A proline sat in a loop just ahead of a β-strand at the binding site of this target, a PepSY domain-containing protein from Acinetobacter. An 86-residue minibinder was edited against it. Every structure and binding effect described here was computed, and none was measured.

Target sequence: MKKLVFMLWFAAAGLSHAGMNVETFLTAERQSITLGDSVEDMQMRMKASPITVNSYVLPQKDQKEDLAIDYTYEIENMRYVITVVNGKISQIQTENLNK

Starting binder: GITFTFDVDEDDDDNKVTLTITATNDDTGKTVTTTIEMNVIDYFFRIDEITELDDDIYLLTGTLYKKDGDDATEVAPIPLIINLDD

A model of the two together, with the target as the first chain:
């Protein structure tokens, strides 16, 4: 869209990598974590301590406020950011920490 | 045994409240730390239960609340695993 956005992206690319959105992945025990899974099932399948659990309010046009909860894991050189909304996985971002 | 410690930090500049949960196996000295960040000023977190699922694996169940005057409204459950084997 704008030249400034392109230049900012180029400078940031030298400092960090964005995660990849996926619909599913397998844990080390070969259990699936998939969009739409409950947060309880995710916890029991991951069986891993998140580094952070970050809660924030999603922007809404009406008076309703939906809360998003990001669970961040680093497991076997992979970073997973799993976003939970209304008790279900709405987004999964993965990043390979090995270059 | 297992020792759980809880540390609350308020960052007024960012309107953020951070709860740091540290679990330590007293016999082995292994430690795991999880941070819960609340990016709103009127939210607080209550720990409801810590349940042992297996050796060195615990389920912490907690609830996020929004404060509205003298009332508190439940917003979301936040279950998390504390695994000292990883």
């Amino acid at each position: 869209m704008k030249k400034l956005v392109f230049m900012l992206w180029f400078a940031a690319a030298g400092l960090s990598h964005a995660g990849m959105n996926v619909e599913t992945f397998l844990t080390a025990e070969r259990q699936s974590i998939t969009l739409g899974d409950s947060v309880e099932d995710m916890q029991m399948r991951m069986k891993a301590s998140p580094i952070t659990v970050n809660s924030y309010v999603l922007p809404q046009k009406d008076q309703k406020e939906d809360l998003a909860i990001d669970y961040t894991y680093e497991i076997e050189n992979m970073r997973y950011v799993i976003t939970v909304v209304n008790g279900k996985i709405s987004q999964i971002q993965t990043e390979n920490l090995n270059k | 045994g297992i020792t759980f410690t809880f540390d609350v930090d308020e960052d007024d500049d960012d309107n953020k409240v951070t709860l740091t949960i540290t679990a330590t196996n007293d016999d082995t000295g292994k430690t795991v730390t999880t941070t819960i960040e609340m990016n709103v000023i009127d939210y607080f977190f209550r720990i409801d239960e810590i349940t042992e699922l297996d050796d060195d694996i615990y389920l912490l169940t907690g609830t996020l609340y929004k404060k509205d005057g003298d009332d508190a409204t439940e917003v979301a459950p936040i279950p998390l695993i504390i695994n000292l084997d990883d």

At the start, the binder's strand 3 lay against that proline, Pro50, and paired backbone to backbone with target Ile51, Val53 and Ser55. Its strand 6 ran past target Leu67, Ile69 and Tyr71, the helix bearing Gln43, and the loop around Ser49. Each mutant was made from and compared with the incumbent, the best design so far.

## Mutant 1: T34I

T34I left predicted affinity about the same, and the starting design stayed. Binder Thr34 had packed against target Pro50 and hydrogen-bonded to its backbone. Isoleucine, lacking a hydroxyl, gave up the bond but covered Ser49 too. Elsewhere, packing was gained and hydrogen bonds were lost, perhaps an even trade.

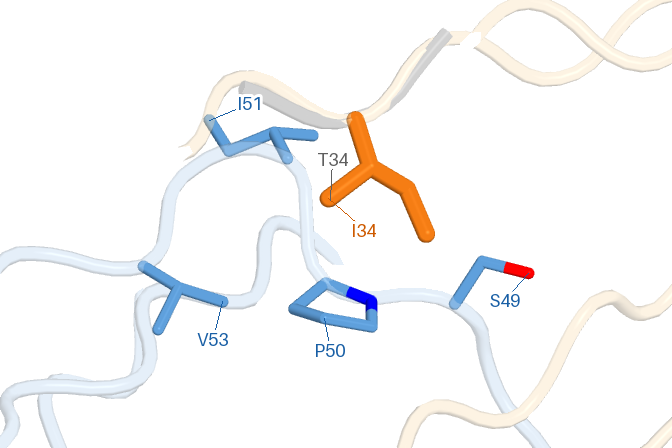
T34I beside target Ser49, Pro50, Ile51 and Val53, with the old side chain gray, the new one orange and target residues blue. The close-ups each come from a single predicted structure, whose polar contacts are dashed; the discussion ignores those that don't recur across predictions.

## Mutant 2: L80H

L80H was predicted to be harmful and was dropped. Leu80, in binder strand 6, had only grazed target Gln43, Pro50 and Tyr71. Histidine made no lasting contact, and neighboring Pro79 stopped packing against target Gln43. A more polar side chain may have unsettled the strand.

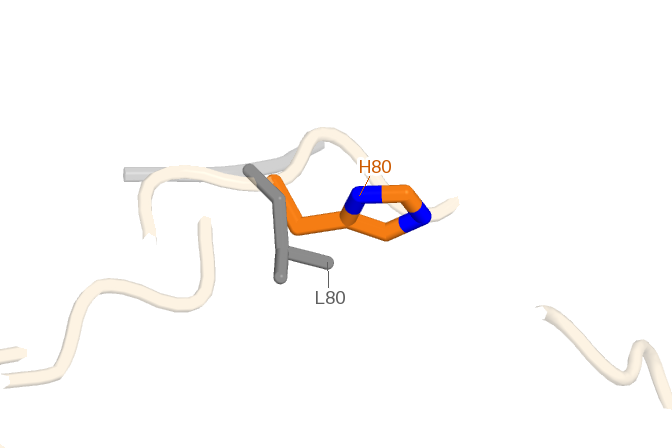
L80H, with the old binder laid onto the new pose.

## Mutant 3: D86N

With D86N, predicted affinity rose, and this mutant became the incumbent. The binder's terminal aspartate had just brushed target Lys47 and Ala48. Asparagine settled against Ala48 and bonded backbone to backbone with Ser49, although binder Ile81 lost its own bond to that serine. Removing a side-chain charge plausibly let the tail lie closer.

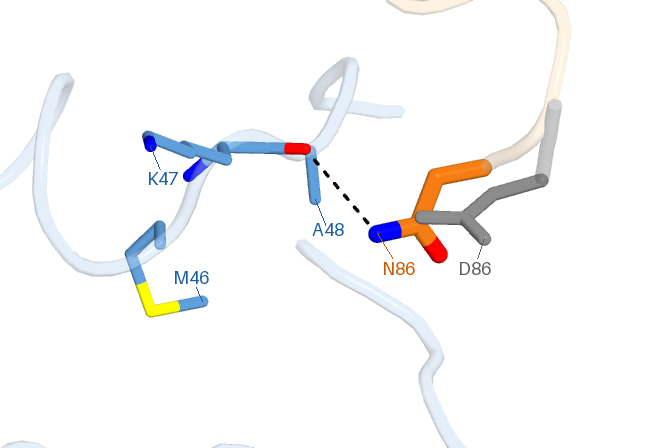
D86N beside target Met46, Lys47 and Ala48.

## Mutant 4: E37D and N86L

Predicted affinity fell sharply with E37D and N86L, and neither was kept. Binder Glu37 had paired with target Val53 and Ser55, while Asn86 had held the target loop. Both replacements lost steady contact, and the binder docked differently. Aspartate generally suits strands poorly, but either edit could have been responsible.

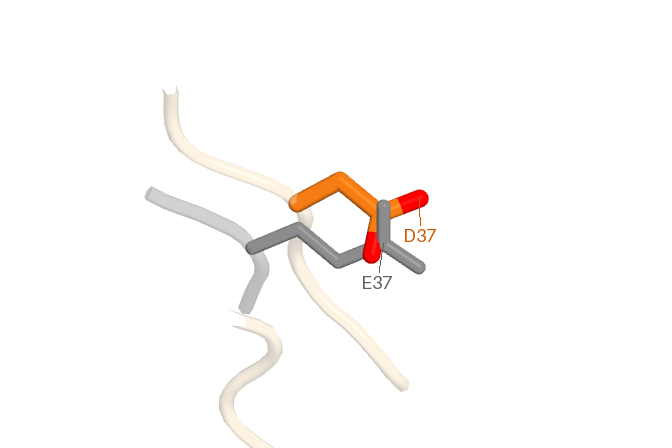
E37D, with the old binder superimposed on the new pose.

## Mutant 5: T33Y and I82L

Together, T33Y and I82L were predicted to be harmless, with no gain to displace the incumbent. Before and after, binder position 33 only skimmed target Pro50, and position 82 did the same at Ser49. Even the large tyrosine ring found no firm contact.

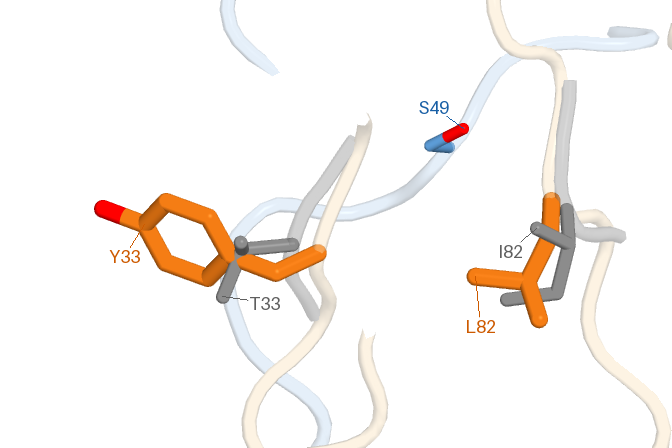
T33Y and I82L, shown with target Ser49.

## Mutant 6: L80E

L80E was predicted to be very harmful and was discarded. In the incumbent, binder Leu80 rested on target Pro50. Glutamate lost that contact, and the pose changed. Taken with histidine, this suggested that the position needed a nonpolar side chain, a full charge being especially costly to shield from water.

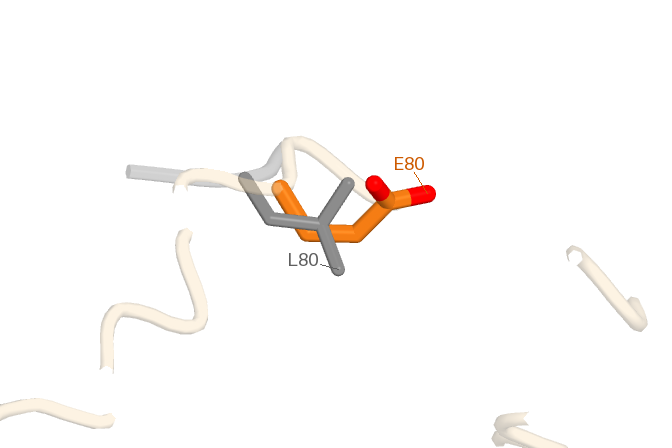
L80E, with the old binder overlaid on the new pose.

## Mutant 7: L64F and V75T

L64F with V75T hardly moved predicted affinity, so the incumbent remained. Binder Leu64 and Val75 had both made hydrophobic contact with target Leu67. Neither replacement kept it, and the binder took another pose. The contacts did not explain why this cost so little.

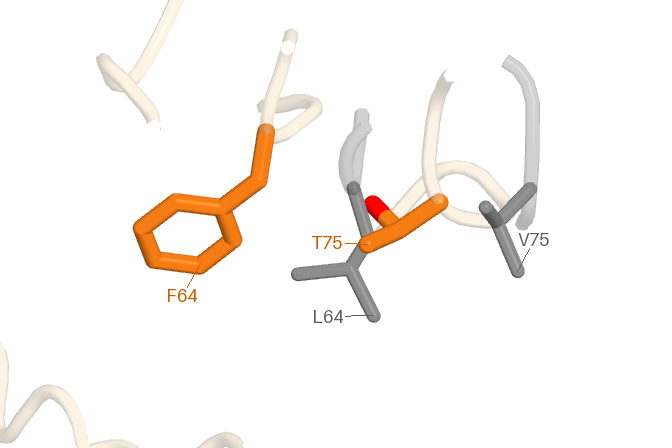
L64F and V75T, with the old binder laid onto the new pose.

## Mutant 8: P79H

After P79H, predicted affinity fell steeply, and the edit was rejected. Binder Pro79 had nestled against target Val39 and Gln43, its backbone bonded to Tyr71. Histidine offered only a backbone bond to Gln43, and packing on target Met44 and Leu67 was lost from binder Leu53 and Val75. The larger, polar ring probably fitted poorly beside the helix.

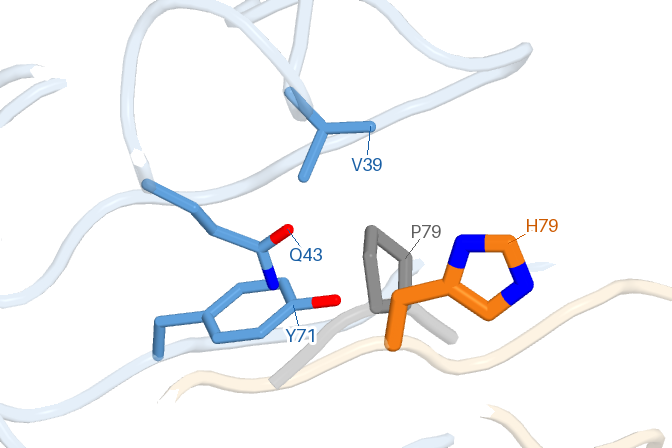
P79H beside target Val39, Gln43 and Tyr71.

## Mutant 9: I36K and N39M

The pair I36K and N39M was predicted to be severely harmful and went no further. Binder Ile36 had lightly touched target Val53, while Asn39 had hydrogen-bonded to target Asn54 and Ser55. The mutant could not be placed reliably, so its contacts were unknown. Either the new charge or the lost amide might have disrupted strand pairing.

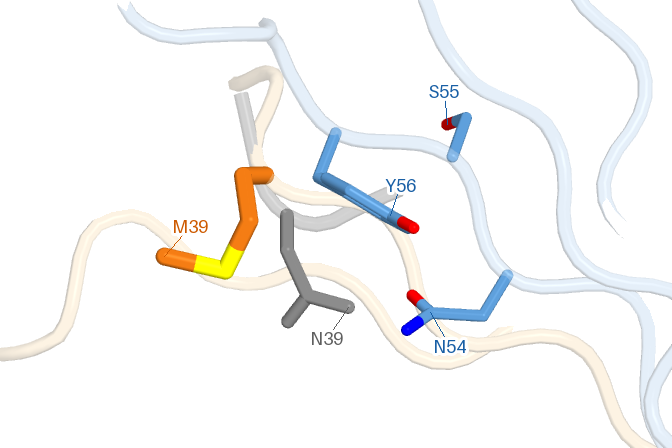
N39M laid onto the earlier design's pose, beside target Asn54, Ser55 and Tyr56.

## Mutant 10: T34I and T35L

Combining T34I with T35L was predicted to be helpful, and both joined D86N in the incumbent. Binder Ile34 again exchanged a hydrogen bond for packing across target Ser49 and Pro50, while binder Leu80 came off that proline. Leu35 kept threonine's backbone pairing with target Ile51 and Val53. Added nonpolar surface may have helped. T34I alone had been neutral in the starting design, but T35L was never tried alone, so the credit stayed with the pair.

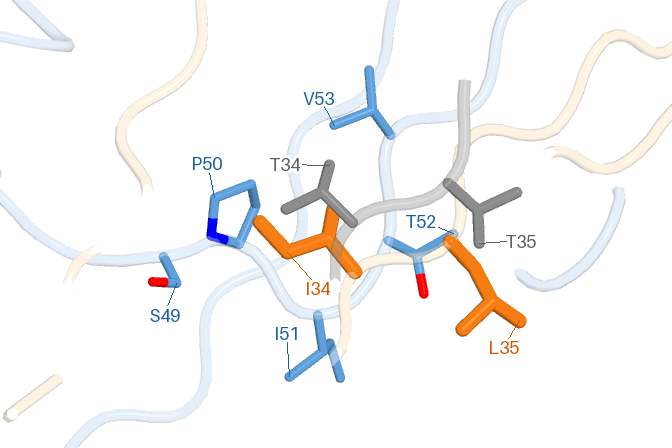
T34I and T35L along target residues Ser49 to Val53.

## Mutant 11: K66R

K66R made no real difference to predicted affinity and was not adopted. Binder Lys66 had formed a salt bridge with target Glu65 at the start, but no longer did in the incumbent. Arginine preserved the positive charge and only just reached that glutamate.

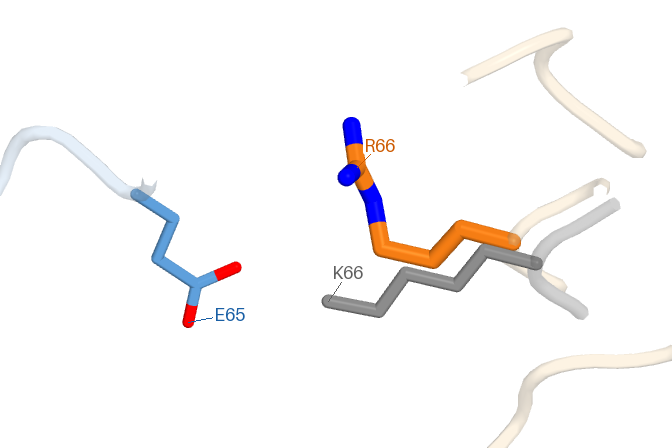
K66R near target Glu65.

## Mutant 12: E37N and M38L

Predicted affinity held level with E37N and M38L, and the incumbent stood. Binder Asn37 preserved the strand pairing and added a hydrogen bond to target Asn54, but binder Asn39 lost its bond to the same residue, possibly cancelling the gain. Leu38, like the methionine before it, merely brushed target Ser55.

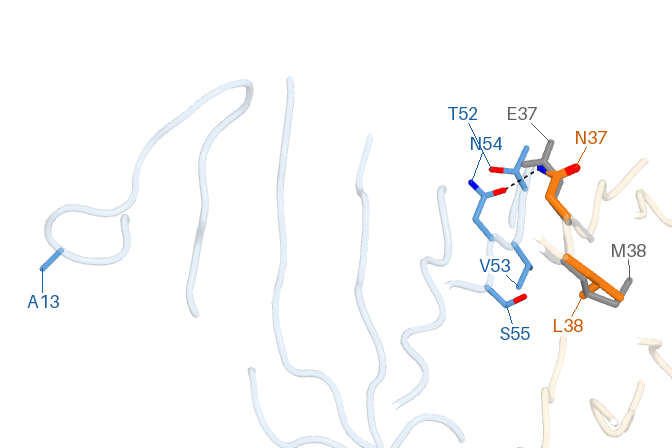
E37N and M38L beside target Thr52, Val53, Asn54 and Ser55.

## Mutant 13: L64G

With L64G, predicted affinity fell, so leucine stayed. Glycine removed the binder side chain that had met target Leu67, and new packing along the target strand did not compensate. Phenylalanine had lost the same contact without penalty in mutant 7, so the cause may instead have been glycine's flexibility and lack of bulk within strand 5.

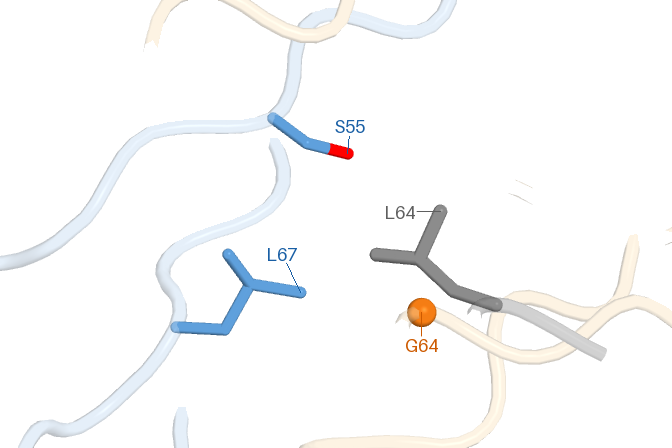
L64G, shown with target Ser55 and Leu67.

## Mutant 14: E37N and I57V

E37N, now paired with I57V, was predicted to be harmless but no better, and neither was retained. Binder Asn37 again took over from Asn39 in bonding to target Asn54. Binder position 57 had no stable target contact as either isoleucine or valine.

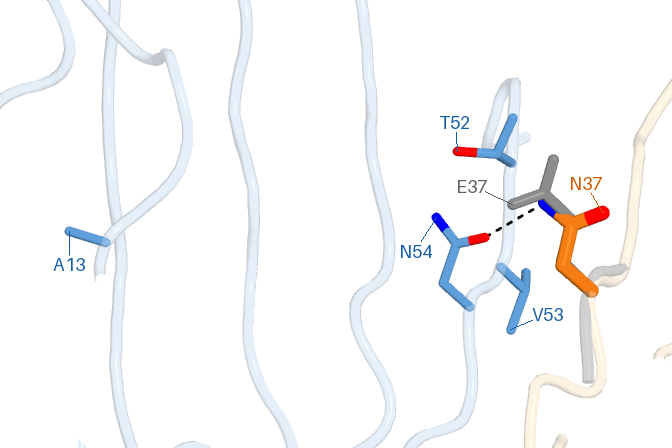
E37N beside target Thr52, Val53 and Asn54.

## Mutant 15: N15D and D54E

N15D and D54E left predicted affinity essentially unchanged and the incumbent in place. Binder position 15 stayed clear of the interface. The longer Glu54 reached target Lys47 and formed a salt bridge that aspartate had not. Such bridges often yield little, because water competes for both charges.

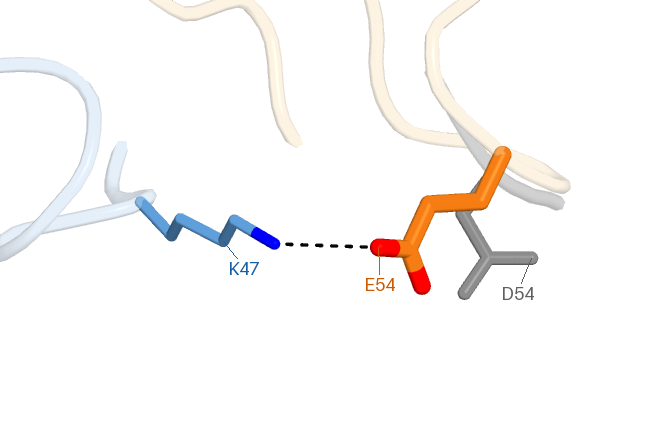
D54E beside target Lys47.

## Mutant 16: P79I

P79I was predicted to be harmless, though it did not unseat the incumbent. Isoleucine swapped proline's packing on target Val39 and Gln43 for Glu40, kept the backbone bond to Tyr71 and added one to Gln43. Other packing shifted around it. Compared with histidine, an aliphatic side chain seemed easier to accommodate here.

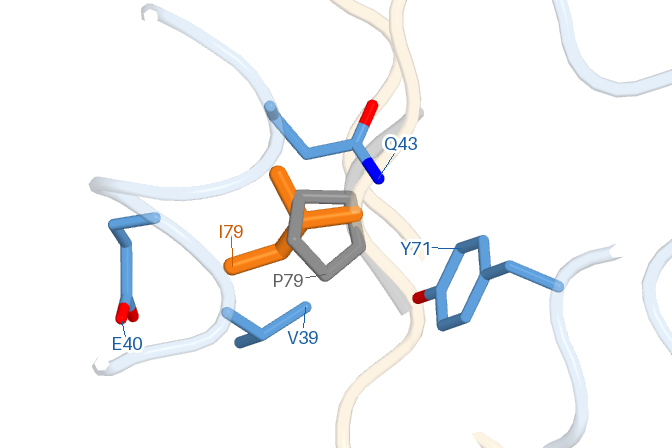
P79I beside target Val39, Glu40, Gln43 and Tyr71.

## The final design and what the target favored

The best design carried T34I, T35L and D86N, with a confidently modelled interface and higher predicted affinity than the start.

Final binder: GITFTFDVDEDDDDNKVTLTITATNDDTGKTVTILIEMNVIDYFFRIDEITELDDDIYLLTGTLYKKDGDDATEVAPIPLIINLDN

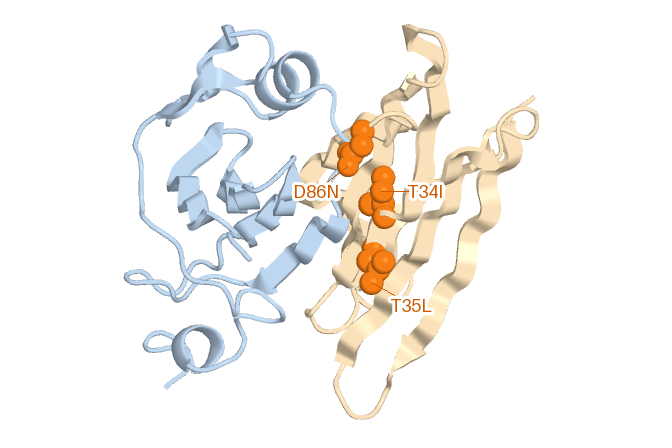
The final complex, with the target pale blue, the binder pale orange and side chains that differ from the start as orange spheres.

The predictions favored a binder whose positions 35, 37 and 39 paired through the backbone with target Ile51, Val53 and Ser55. Isoleucine at binder position 34 with leucine at 35 did best, and glutamate or asparagine served at 37. Along strand 6, they favored proline or isoleucine at 79 beside the target helix and leucine at 80, followed by a neutral asparagine at 86 in the tail. Binder Leu53, Ile78 and Ile81 supplied further packing, and Asn83 hydrogen bonds, but these were never varied.

The predictions disfavored histidine at binder position 79, polar or charged residues at 80, and glycine at 64. They also argued against E37D with N86L and I36K with N39M, whose individual effects were not separated.